A phenylalanine on one of the target's helices is the landmark of this site, with more greasy side chains beside it and a stretch of strand nearby that runs into an acidic turn. The target is a UPF0033 domain-containing protein from Vulcanisaeta, possibly just one domain of it, and the binder is an antibody Fv. All the structures and outcomes here came from prediction, and none from experiment.

The target sequence: MDSTIDVRGLQCPTPINVVSNAISKAEIGSVLTILTDDFICFMMLQRVLRILNVEIKETVQLDENNYRIVVAKSHEIS

The starting antibody: VH: EVQLQQSGAELVKPGASVKLSCTSSGFTSTFPNLQWVKQRPEEGLEWIGRIFTEKGSTKYDPKFQGKATITVDTSSNTAYLQLNSLTSEDTALYYCTRPTPTGAFALAYWGQGTLVTVSA VL: DIQMTQSPASLSASVGETVTITCRASGNIFELLSWFQQKQGKSPQLLVYSADSLKDGVPSRFSGSGSGTQYSLKINSLQPEDFGTYYCQHNFNNGATFGGGTKLEIK

A model of the two together, with the target as the first chain:
């Protein structure tokens, strides 16, 4: 149910598609952890996730070049 | 509700050191980074630095390199600012601040400030 | 390192007026700019983040705008509680810098 989507090493927009597809396939109630090392993609992912209306539980910078976003899928995304 | 509670005012002599604390409470255990800000009387805000709590990695404004040391105790959700070799220029109000858990760069939470007074 | 130039340093205005405060960054900060209000004797309070996103609970008469190196905070129809000092701040890529501040006073 819970999963980690590791898109480190990828440049935008590829992580956007990977994350969106993973959330679409996840079961309702899943908690998904997204890892990225691209600052621009970290910012774009947050915008996309808000547009998809998923519950964002965490958005943090872990260190100089690592970021984490945690979301919960509470409904089907549209 | 989230609160940042800072330690009490300090009166210290030139050349001494002081260690200020900032404890986060009322929120989840996520404590990813904490930052410190200086404000001298009647002056603006100066960013001192920040610490990422997981690895303890720090970044300082060049002005505060060697002056300030930021540490954290994650078991107590407490960050510290140590100021060394105090001079009258270090007399200021010191704030801790942090982002929300859902906003990496949105510094929404501020402590009440700790006044440090350096006098002979 | 990015430097922030905030203007004006002080501004006098009457209740009901509209004012604009600006910040210029020495390089592109990719809209990672926040606006803070500080009233005398109080901690700074976040108003706007990400250049144009209003923090929850902040009145809609506040708005932020800008991109690249030029950013603005606009306060429509000033209220008595809006007087104080305003700061911009960038927080980009492991560093942060505050602007010099703008003291907004009642005329």
């Amino acid at each position: 149910m819970d999963s980690t989507i590791d898109v480190r090493g990828l440049q935008c927009p590829t992580p956007i598609n990977v994350v969106s597809n993973a959330i679409s396939k996840a079961e309702i109630g899943s908690v998904l952890t997204i890892l990225t090392d691209d600052f621009i993609c970290f910012m774009m992912l947050q915008r996309v996730l808000r547009i998809l209306n998923v519950e964002i539980k965490e958005t943090v910078q872990l260190d100089e070049n690592n970021y984490r976003i945690v979301v919960a899928k509470s409904h089907e995304i549209s | 509700e989230v609160q940042l509670q800072q330690s009490g005012a300090e009166l210290v002599k030139p050349g001494a050191s002081v260690k200020l604390s900032c404890t986060s409470s009322g929120f989840t255990s996520t404590f990813p980074n904490l930052q410190w800000v200086k404000q001298r009387p009647e002056e603006g805000l100066e960013w001192i630095g920040r610490i990422f709590t997981e690895k303890g990695s720090t970044k300082y404004d060049p002005k505060f390199q060697g002056k300030a040391t930021i540490t954290v105790d994650t078991s107590s959700n407490t960050a510290y600012l140590q100021l060394n070799s105090l001079t009258s220029e270090d007399t200021a109000l010191y704030y801790c601040t942090r982002p929300t858990p859902t906003g990496a760069f949105a510094l929404a939470y501020w402590g009440q400030g700790t006044l440090v007074t350096v006098s002979a | 390192d990015i430097q922030m130039t905030q203007s004006p340093a002080s501004l006098s205005a009457s209740v009901g007026e509209t004012v604009t405060i600006t910040c210029r960054a020495s390089g592109n900060i990719f809209e990672l700019l926040s606006w803070f209000q500080q009233k005398q004797g109080k901690s700074p309070q976040l108003l706007v983040y990400s250049a144009d996103s209003l923090k929850d609970g902040v009145p809609s008469r506040f708005s932020g705008s800008g991109s690249g190196t030029q950013y603005s905070l606009k306060i429509n129809s000033l209220q008595p509680e809006d007087f104080g000092t305003y700061y911009c701040q960038h927080n980009f890529n492991n560093g942060a810098t505050f602007g010099g501040g703008t003291k907004l006073e009642i005329k």

Numbering runs sequentially along each chain, rather than by an antibody scheme. I'll mark antibody residues as heavy-chain or light-chain; the rest are the target's.

At the start, that landmark, Phe39, was met by heavy-chain Phe105 and light-chain Leu32 and Phe92. The heavy-chain CDR3 backbone hydrogen-bonded to Thr59 on the strand, heavy-chain Phe52 lay across Gln61, Leu62 and Asp63, and light-chain Asn94 reached Gln61 and Glu64. Each candidate was built on the running best and compared with it.

We began with heavy-chain F31G, P32Y and L34I, and the modelled interaction got far weaker. Only heavy-chain Pro32 had been in steady contact, against Val60, and the variant could not be placed reliably. Losing a rigid proline while adding a flexible glycine may have unsettled the loop.

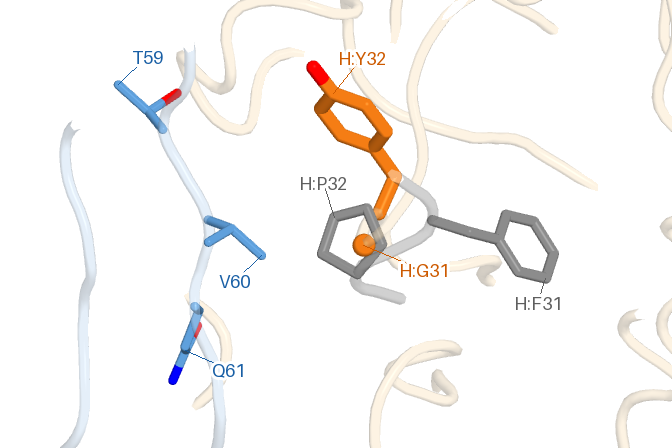
Heavy-chain P32Y and F31G near Thr59, Val60 and Gln61, with old side chains gray, new ones orange and target residues blue. In every panel, a dashed line is a polar contact in that particular model; some don't hold up in repeat predictions, and the text doesn't count them.

Heavy-chain P101T with light-chain S53V and N93K left predicted binding about the same. Heavy-chain Thr101 kept the proline's main-chain hydrogen bond to Thr59, a bond that needs no particular side chain. Light-chain Val53 stayed clear of the target, light-chain Lys93 grazed Phe39, and heavy-chain Arg50 gained a salt bridge to Glu64, all without net benefit.

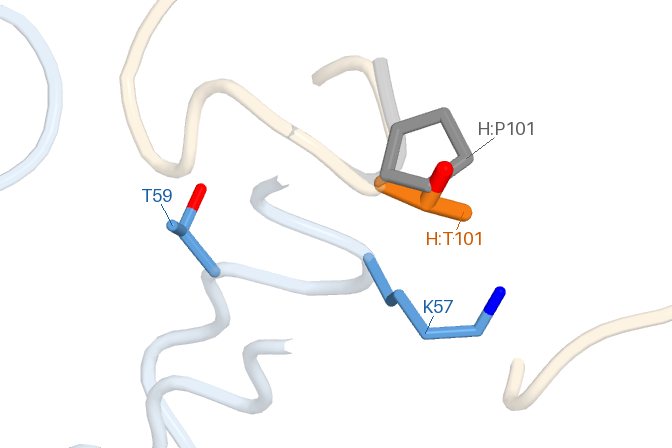
Heavy-chain P101T beside Lys57 and Thr59.

Heavy-chain L34I with light-chain E31D and N93K was predicted to improve binding, and this became the running best. Neither of the first two positions held a steady contact before or after. Light-chain Lys93 brushed Gln61, and heavy-chain Phe52 extended its contact to Glu64. Such small changes don't really explain the gain.

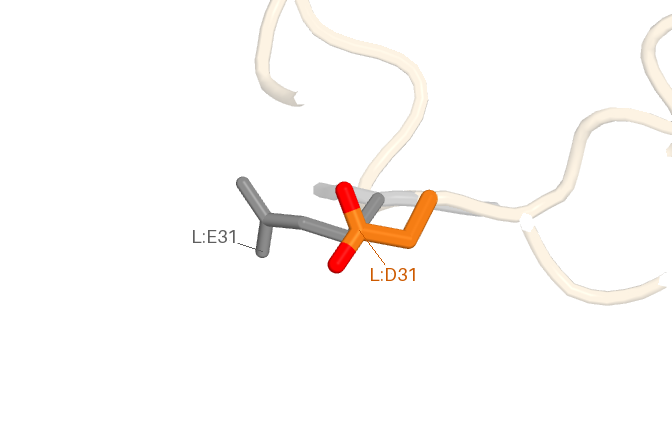
Light-chain E31D, with no target residue close enough to draw.

Next came heavy-chain F31E and light-chain N91Q, a pair predicted to boost binding and so carried forward. Neither position engaged the target steadily in either form, but heavy-chain Ser57 gained a hydrogen bond to Glu64. The effect may have been indirect, through how the loops sat.

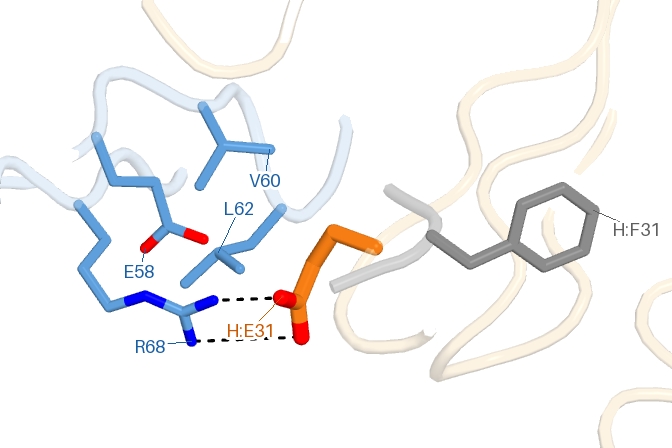
Heavy-chain F31E near Glu58, Val60, Leu62 and Arg68.

With heavy-chain F52K and F105Y, the antibody was far less likely to bind, by the model. The original rings had covered Gln61 through Glu64 on one side and Phe39, Phe42 and Met43 on the other; now no dependable pose emerged. Adding a charge and a hydroxyl probably disrupted that packing, though either swap could be responsible.

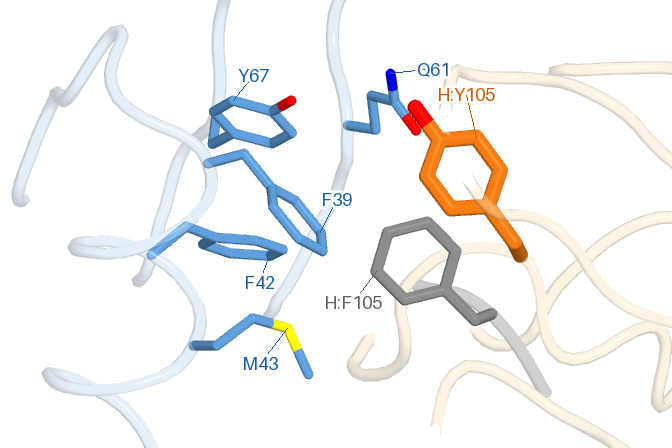
Heavy-chain F105Y, laid onto the earlier design's pose, near Phe39, Phe42, Met43, Gln61 and Tyr67.

The candidate carrying heavy-chain P101A and G103T was predicted to bind worse. Heavy-chain Ala101 preserved the bond to Thr59, but heavy-chain Thr103 lost the glycine's backbone hydrogen bond and only skimmed Thr59 and Arg50. A branched side chain may fit poorly so near the strand. Glu64 also traded its bond with heavy-chain Ser57 for a salt bridge with heavy-chain Lys59.

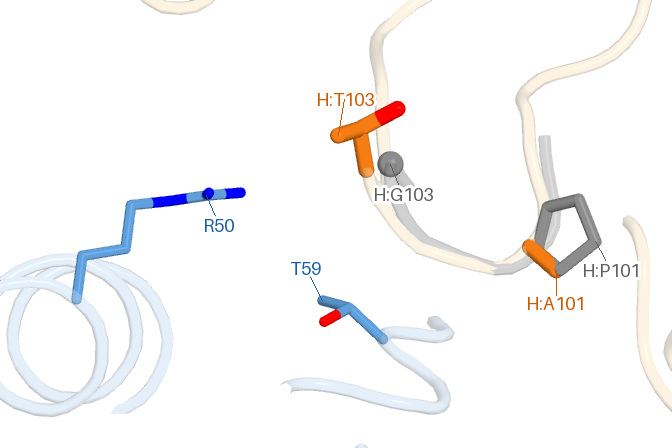
Heavy-chain P101A and G103T beside Arg50 and Thr59.

Pairing heavy-chain P101N with light-chain F30V was predicted to diminish binding. Once again the main-chain bond to Thr59 survived. Light-chain Phe30, however, had rested against Phe39 and Ile40, whereas valine hardly reached Ile40. Lost hydrophobic cover is the likelier explanation.

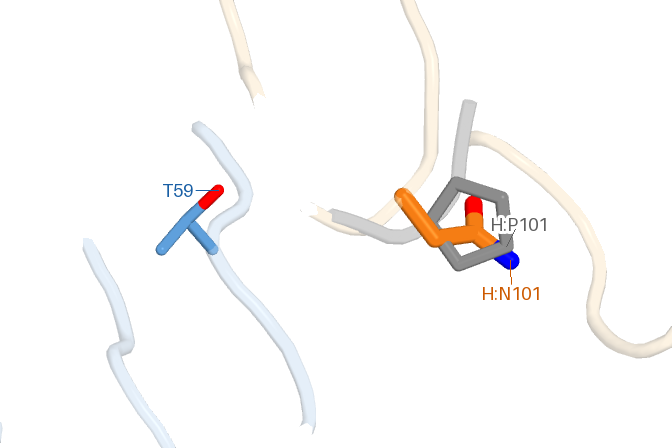
Heavy-chain P101N next to Thr59.

When heavy-chain S57H and T102L went in, the modelled interaction got weaker. The histidine kept the serine's hydrogen bond to Glu64 and added packing there, while the leucine kept the backbone bond to Thr59 and leaned on Lys57. The contacts don't account for this loss: touching more of the target was not enough.

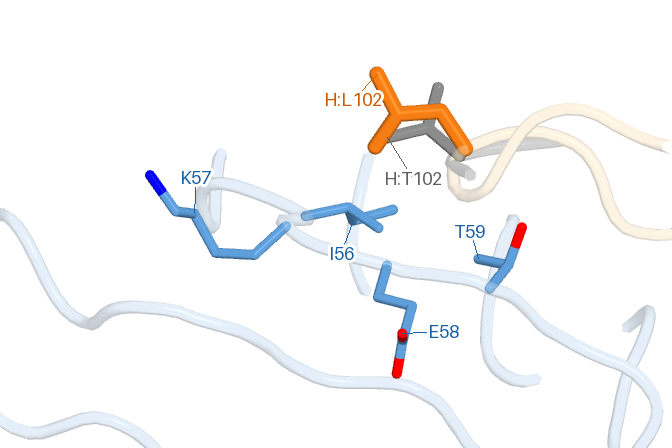
Heavy-chain T102L alongside Ile56, Lys57, Glu58 and Thr59.

Three heavy-chain swaps, F52Y, K55N and S57Y, were together predicted to impair binding. Heavy-chain Tyr52 still covered Gln61 to Asp63, but no longer Glu64. The asparagine touched Asp63 without the lysine's salt bridge, and heavy-chain Tyr57 lost the serine's hydrogen bond to Glu64. That suggests this acidic turn needs its charged and polar partners.

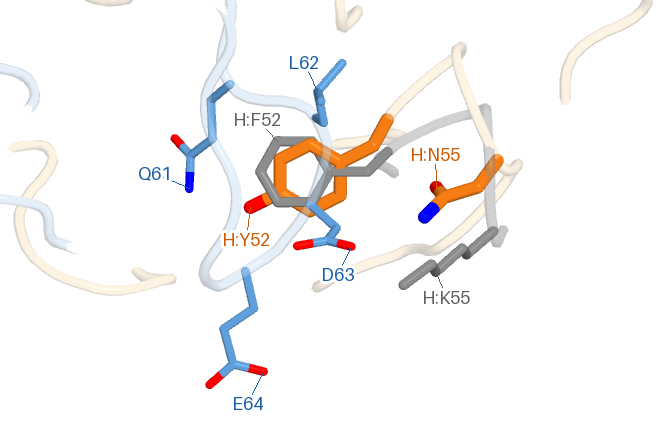
Heavy-chain F52Y and K55N facing Gln61, Leu62, Asp63 and Glu64.

For heavy-chain F52N with light-chain L32F, the prediction was much worse binding. The phenylalanine had spanned Gln61 to Glu64, the leucine had met Phe39 and Met43, and their replacements gave no trustworthy complex. One swap removed a broad flat surface while the other may have crowded the helix, and we can't separate the two.

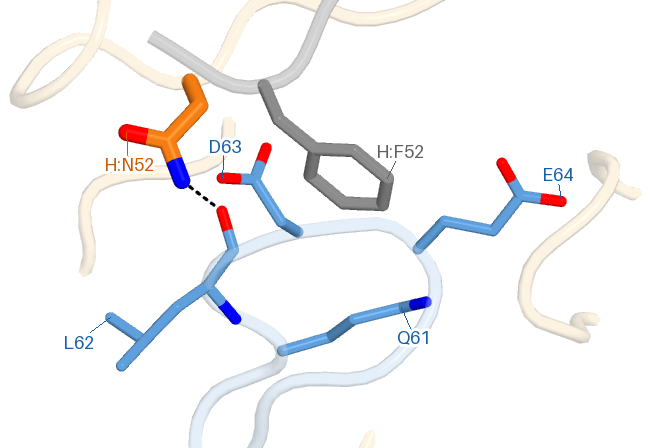
Heavy-chain F52N near Gln61, Leu62, Asp63 and Glu64.

Heavy-chain T58Q and T100D plus light-chain N94V made the modelled interaction much weaker. Both threonines' faint contacts, with Glu64 and Thr59 respectively, disappeared. Valine still touched Glu64 but could not make the asparagine's hydrogen bonds to Gln61 and the Glu64 backbone. Heavy-chain Phe52 and Ser57 also let go of Glu64, and the bonding around Thr59 rearranged. Losing the polar hold on the turn plausibly contributed.

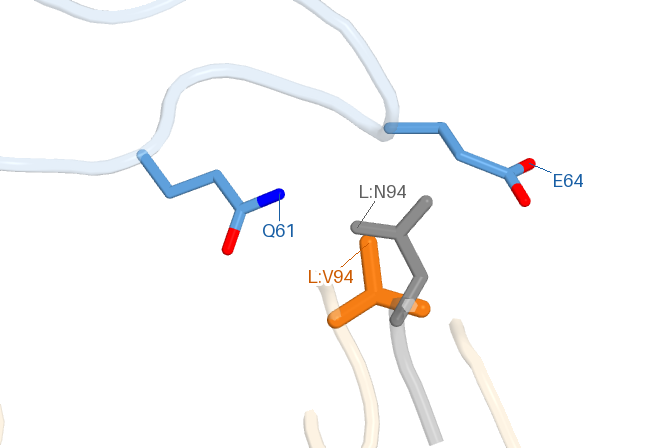
Light-chain N94V beside Gln61 and Glu64.

Combining heavy-chain P101T with light-chain L32A gave a candidate predicted to bind better, and both swaps were kept. The threonine maintained the Thr59 bond, and alanine still met Phe39 and Met43. Light-chain Asp52 gained a salt bridge to Arg50, light-chain Ser53 hydrogen-bonded to that same arginine, and light-chain Lys93 settled against Phe39 as light-chain Phe30 left it. Perhaps the smaller side chain let the light chain approach the helix more closely, though it was never tested alone.

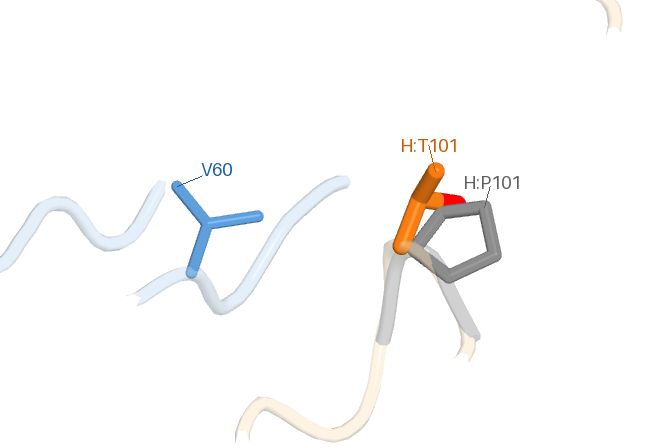
Heavy-chain P101T near Val60.

Predicted binding hardly moved with heavy-chain T102R and light-chain F30Y. The arginine lay against Lys57, without the threonine's backbone bond to Thr59, while the tyrosine kept the contact with Ile40 and added Met43. These changes may have offset each other, or simply mattered little.

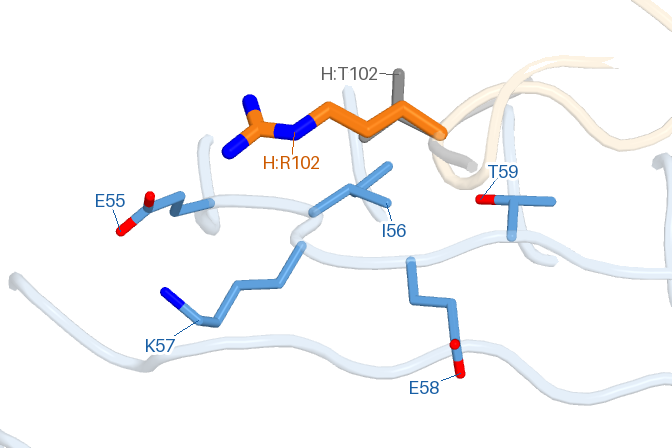
Heavy-chain T102R along the target from Glu55 to Thr59.

Heavy-chain T28P and light-chain S53V left the antibody about as likely to bind, by the model. The heavy-chain position had no steady contact either way. Valine replaced the serine's hydrogen bond to Arg50 with packing, so that bond appeared dispensable.

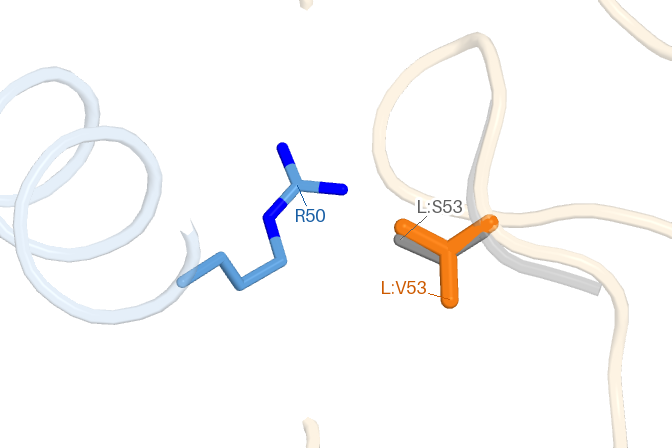
Light-chain S53V beside Arg50.

With heavy-chain T102R and light-chain S53V and K55E, the modelled interaction held level. This time the arginine retained the backbone bond to Thr59, and heavy-chain Gly103 gained one as heavy-chain Ala104 lost its packing there. Valine again rested on Arg50. The charge reversal lay outside the contact surface, which may be why it went unnoticed.

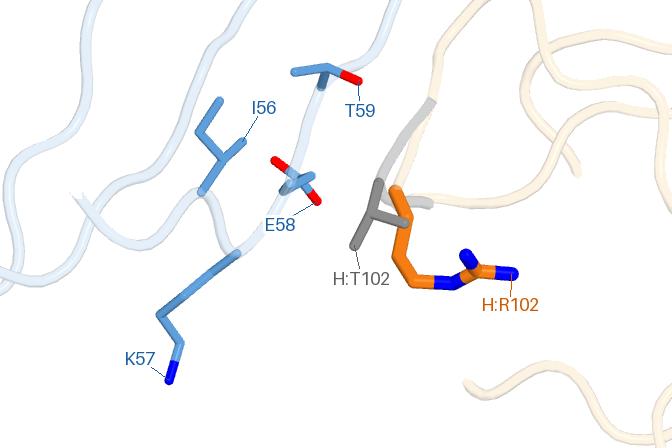
Heavy-chain T102R near Ile56, Lys57, Glu58 and Thr59.

Swapping in heavy-chain S29I and light-chain F30Y brought no real change in predicted binding. The isoleucine, like the serine, made no lasting contact. Tyrosine again added Met43 to the Ile40 contact, suggesting that either aromatic ring serves here.

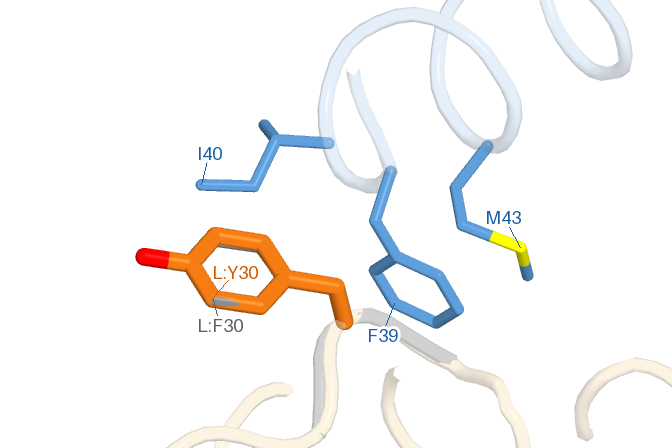
Light-chain F30Y near Phe39, Ile40 and Met43.

Heavy-chain A104Q with light-chain F92I was predicted to impair binding severely. Alanine had nestled against Phe42, Thr59 and Val60, pairing its backbone with the strand. Glutamine kept a hydrogen bond to Thr59 but packed toward Phe42, Met43 and Gln46, bonding to the last. Isoleucine still touched Phe39, as the ring had, while light-chain Asp52 lost a salt bridge to Arg47. Extra bulk in a snug spot, a lost aromatic partner, or both could explain it.

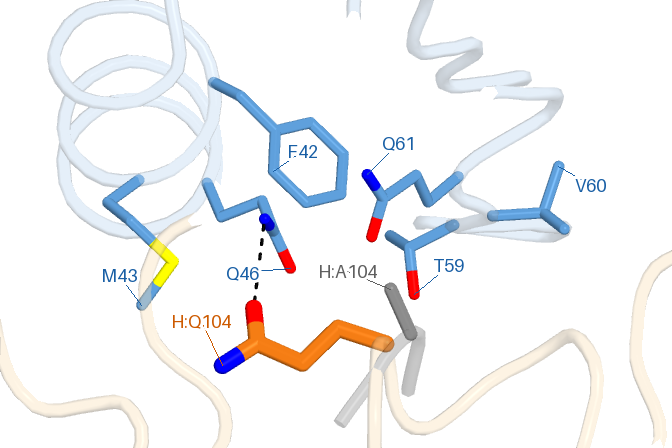
Heavy-chain A104Q among Phe42, Met43, Gln46, Thr59, Val60 and Gln61.

Heavy-chain F52Y with light-chain A32F left the antibody much less likely to bind, by the model. Tyrosine kept the contacts from Gln61 to Glu64, and the new phenylalanine added Ile40 to Phe39 and Met43, but the pose shifted. Heavy-chain Thr102 and Ala104 lost their backbone bonds to Thr59, and the latter left Phe42. New contacts with Gln61, Tyr67 and Arg68 did not compensate. I suspect the larger light-chain residue displaced the antibody, although it never appeared without a change to heavy-chain Phe52.

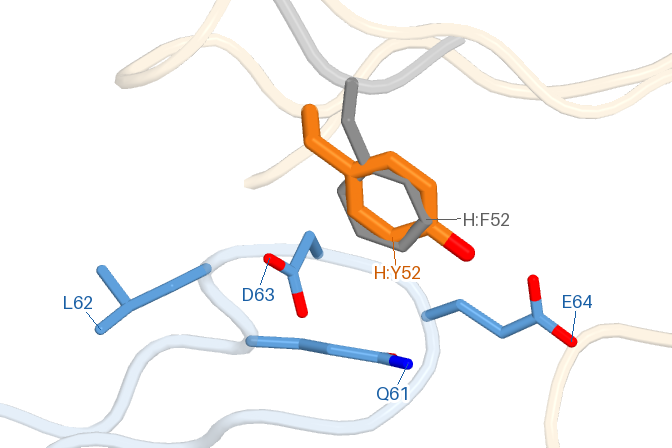
Heavy-chain F52Y facing Gln61, Leu62, Asp63 and Glu64.

The overall best therefore carried heavy-chain F31E, L34I and P101T, and light-chain E31D, L32A, N91Q and N93K. It was predicted to bind far better than the start, with a confidently modelled interface.

Its sequence: VH: EVQLQQSGAELVKPGASVKLSCTSSGFTSTEPNIQWVKQRPEEGLEWIGRIFTEKGSTKYDPKFQGKATITVDTSSNTAYLQLNSLTSEDTALYYCTRPTTTGAFALAYWGQGTLVTVSA VL: DIQMTQSPASLSASVGETVTITCRASGNIFDALSWFQQKQGKSPQLLVYSADSLKDGVPSRFSGSGSGTQYSLKINSLQPEDFGTYYCQHQFKNGATFGGGTKLEIK

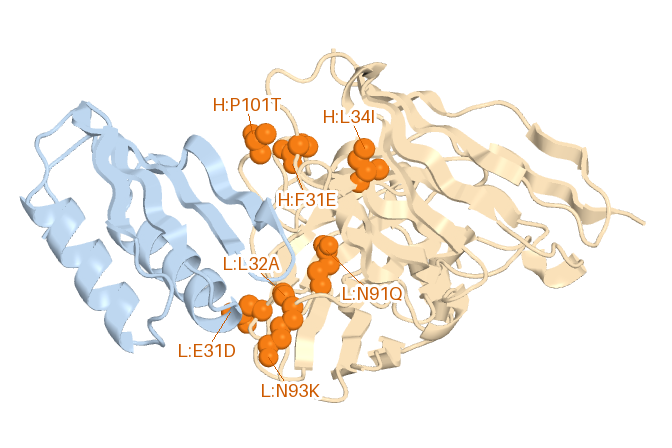
The whole final complex, target in pale blue and binder in pale orange, with side chains that differ from the start as orange spheres.

So what does this target want? On the helix, the predictions favor hydrophobic cover for Phe39, Ile40, Phe42 and Met43: heavy-chain Phe105, light-chain Phe92, an aromatic ring at light-chain 30 and a small residue at light-chain 32. Nearby, Arg47 and Arg50 are met by acids, light-chain Asp31 and Asp52.

On the strand, they favor backbone hydrogen bonds to Thr59, with some freedom of side chain at heavy-chain 101 and 102, but small residues at heavy-chain 103 and 104. Toward the turn, they favor heavy-chain Phe52 across Gln61 to Glu64, heavy-chain Lys55 opposite Asp63, and compact hydrogen-bonding partners for Glu64, heavy-chain Ser57 and light-chain Asn94.

The swaps always came in groups, so these preferences remain inferences. With that caution, the predictions argue against replacing heavy-chain Phe52, adding bulk at light-chain 32 or heavy-chain 103 and 104, reshaping the loop around heavy-chain Pro32, or stripping the acidic turn of its polar partners.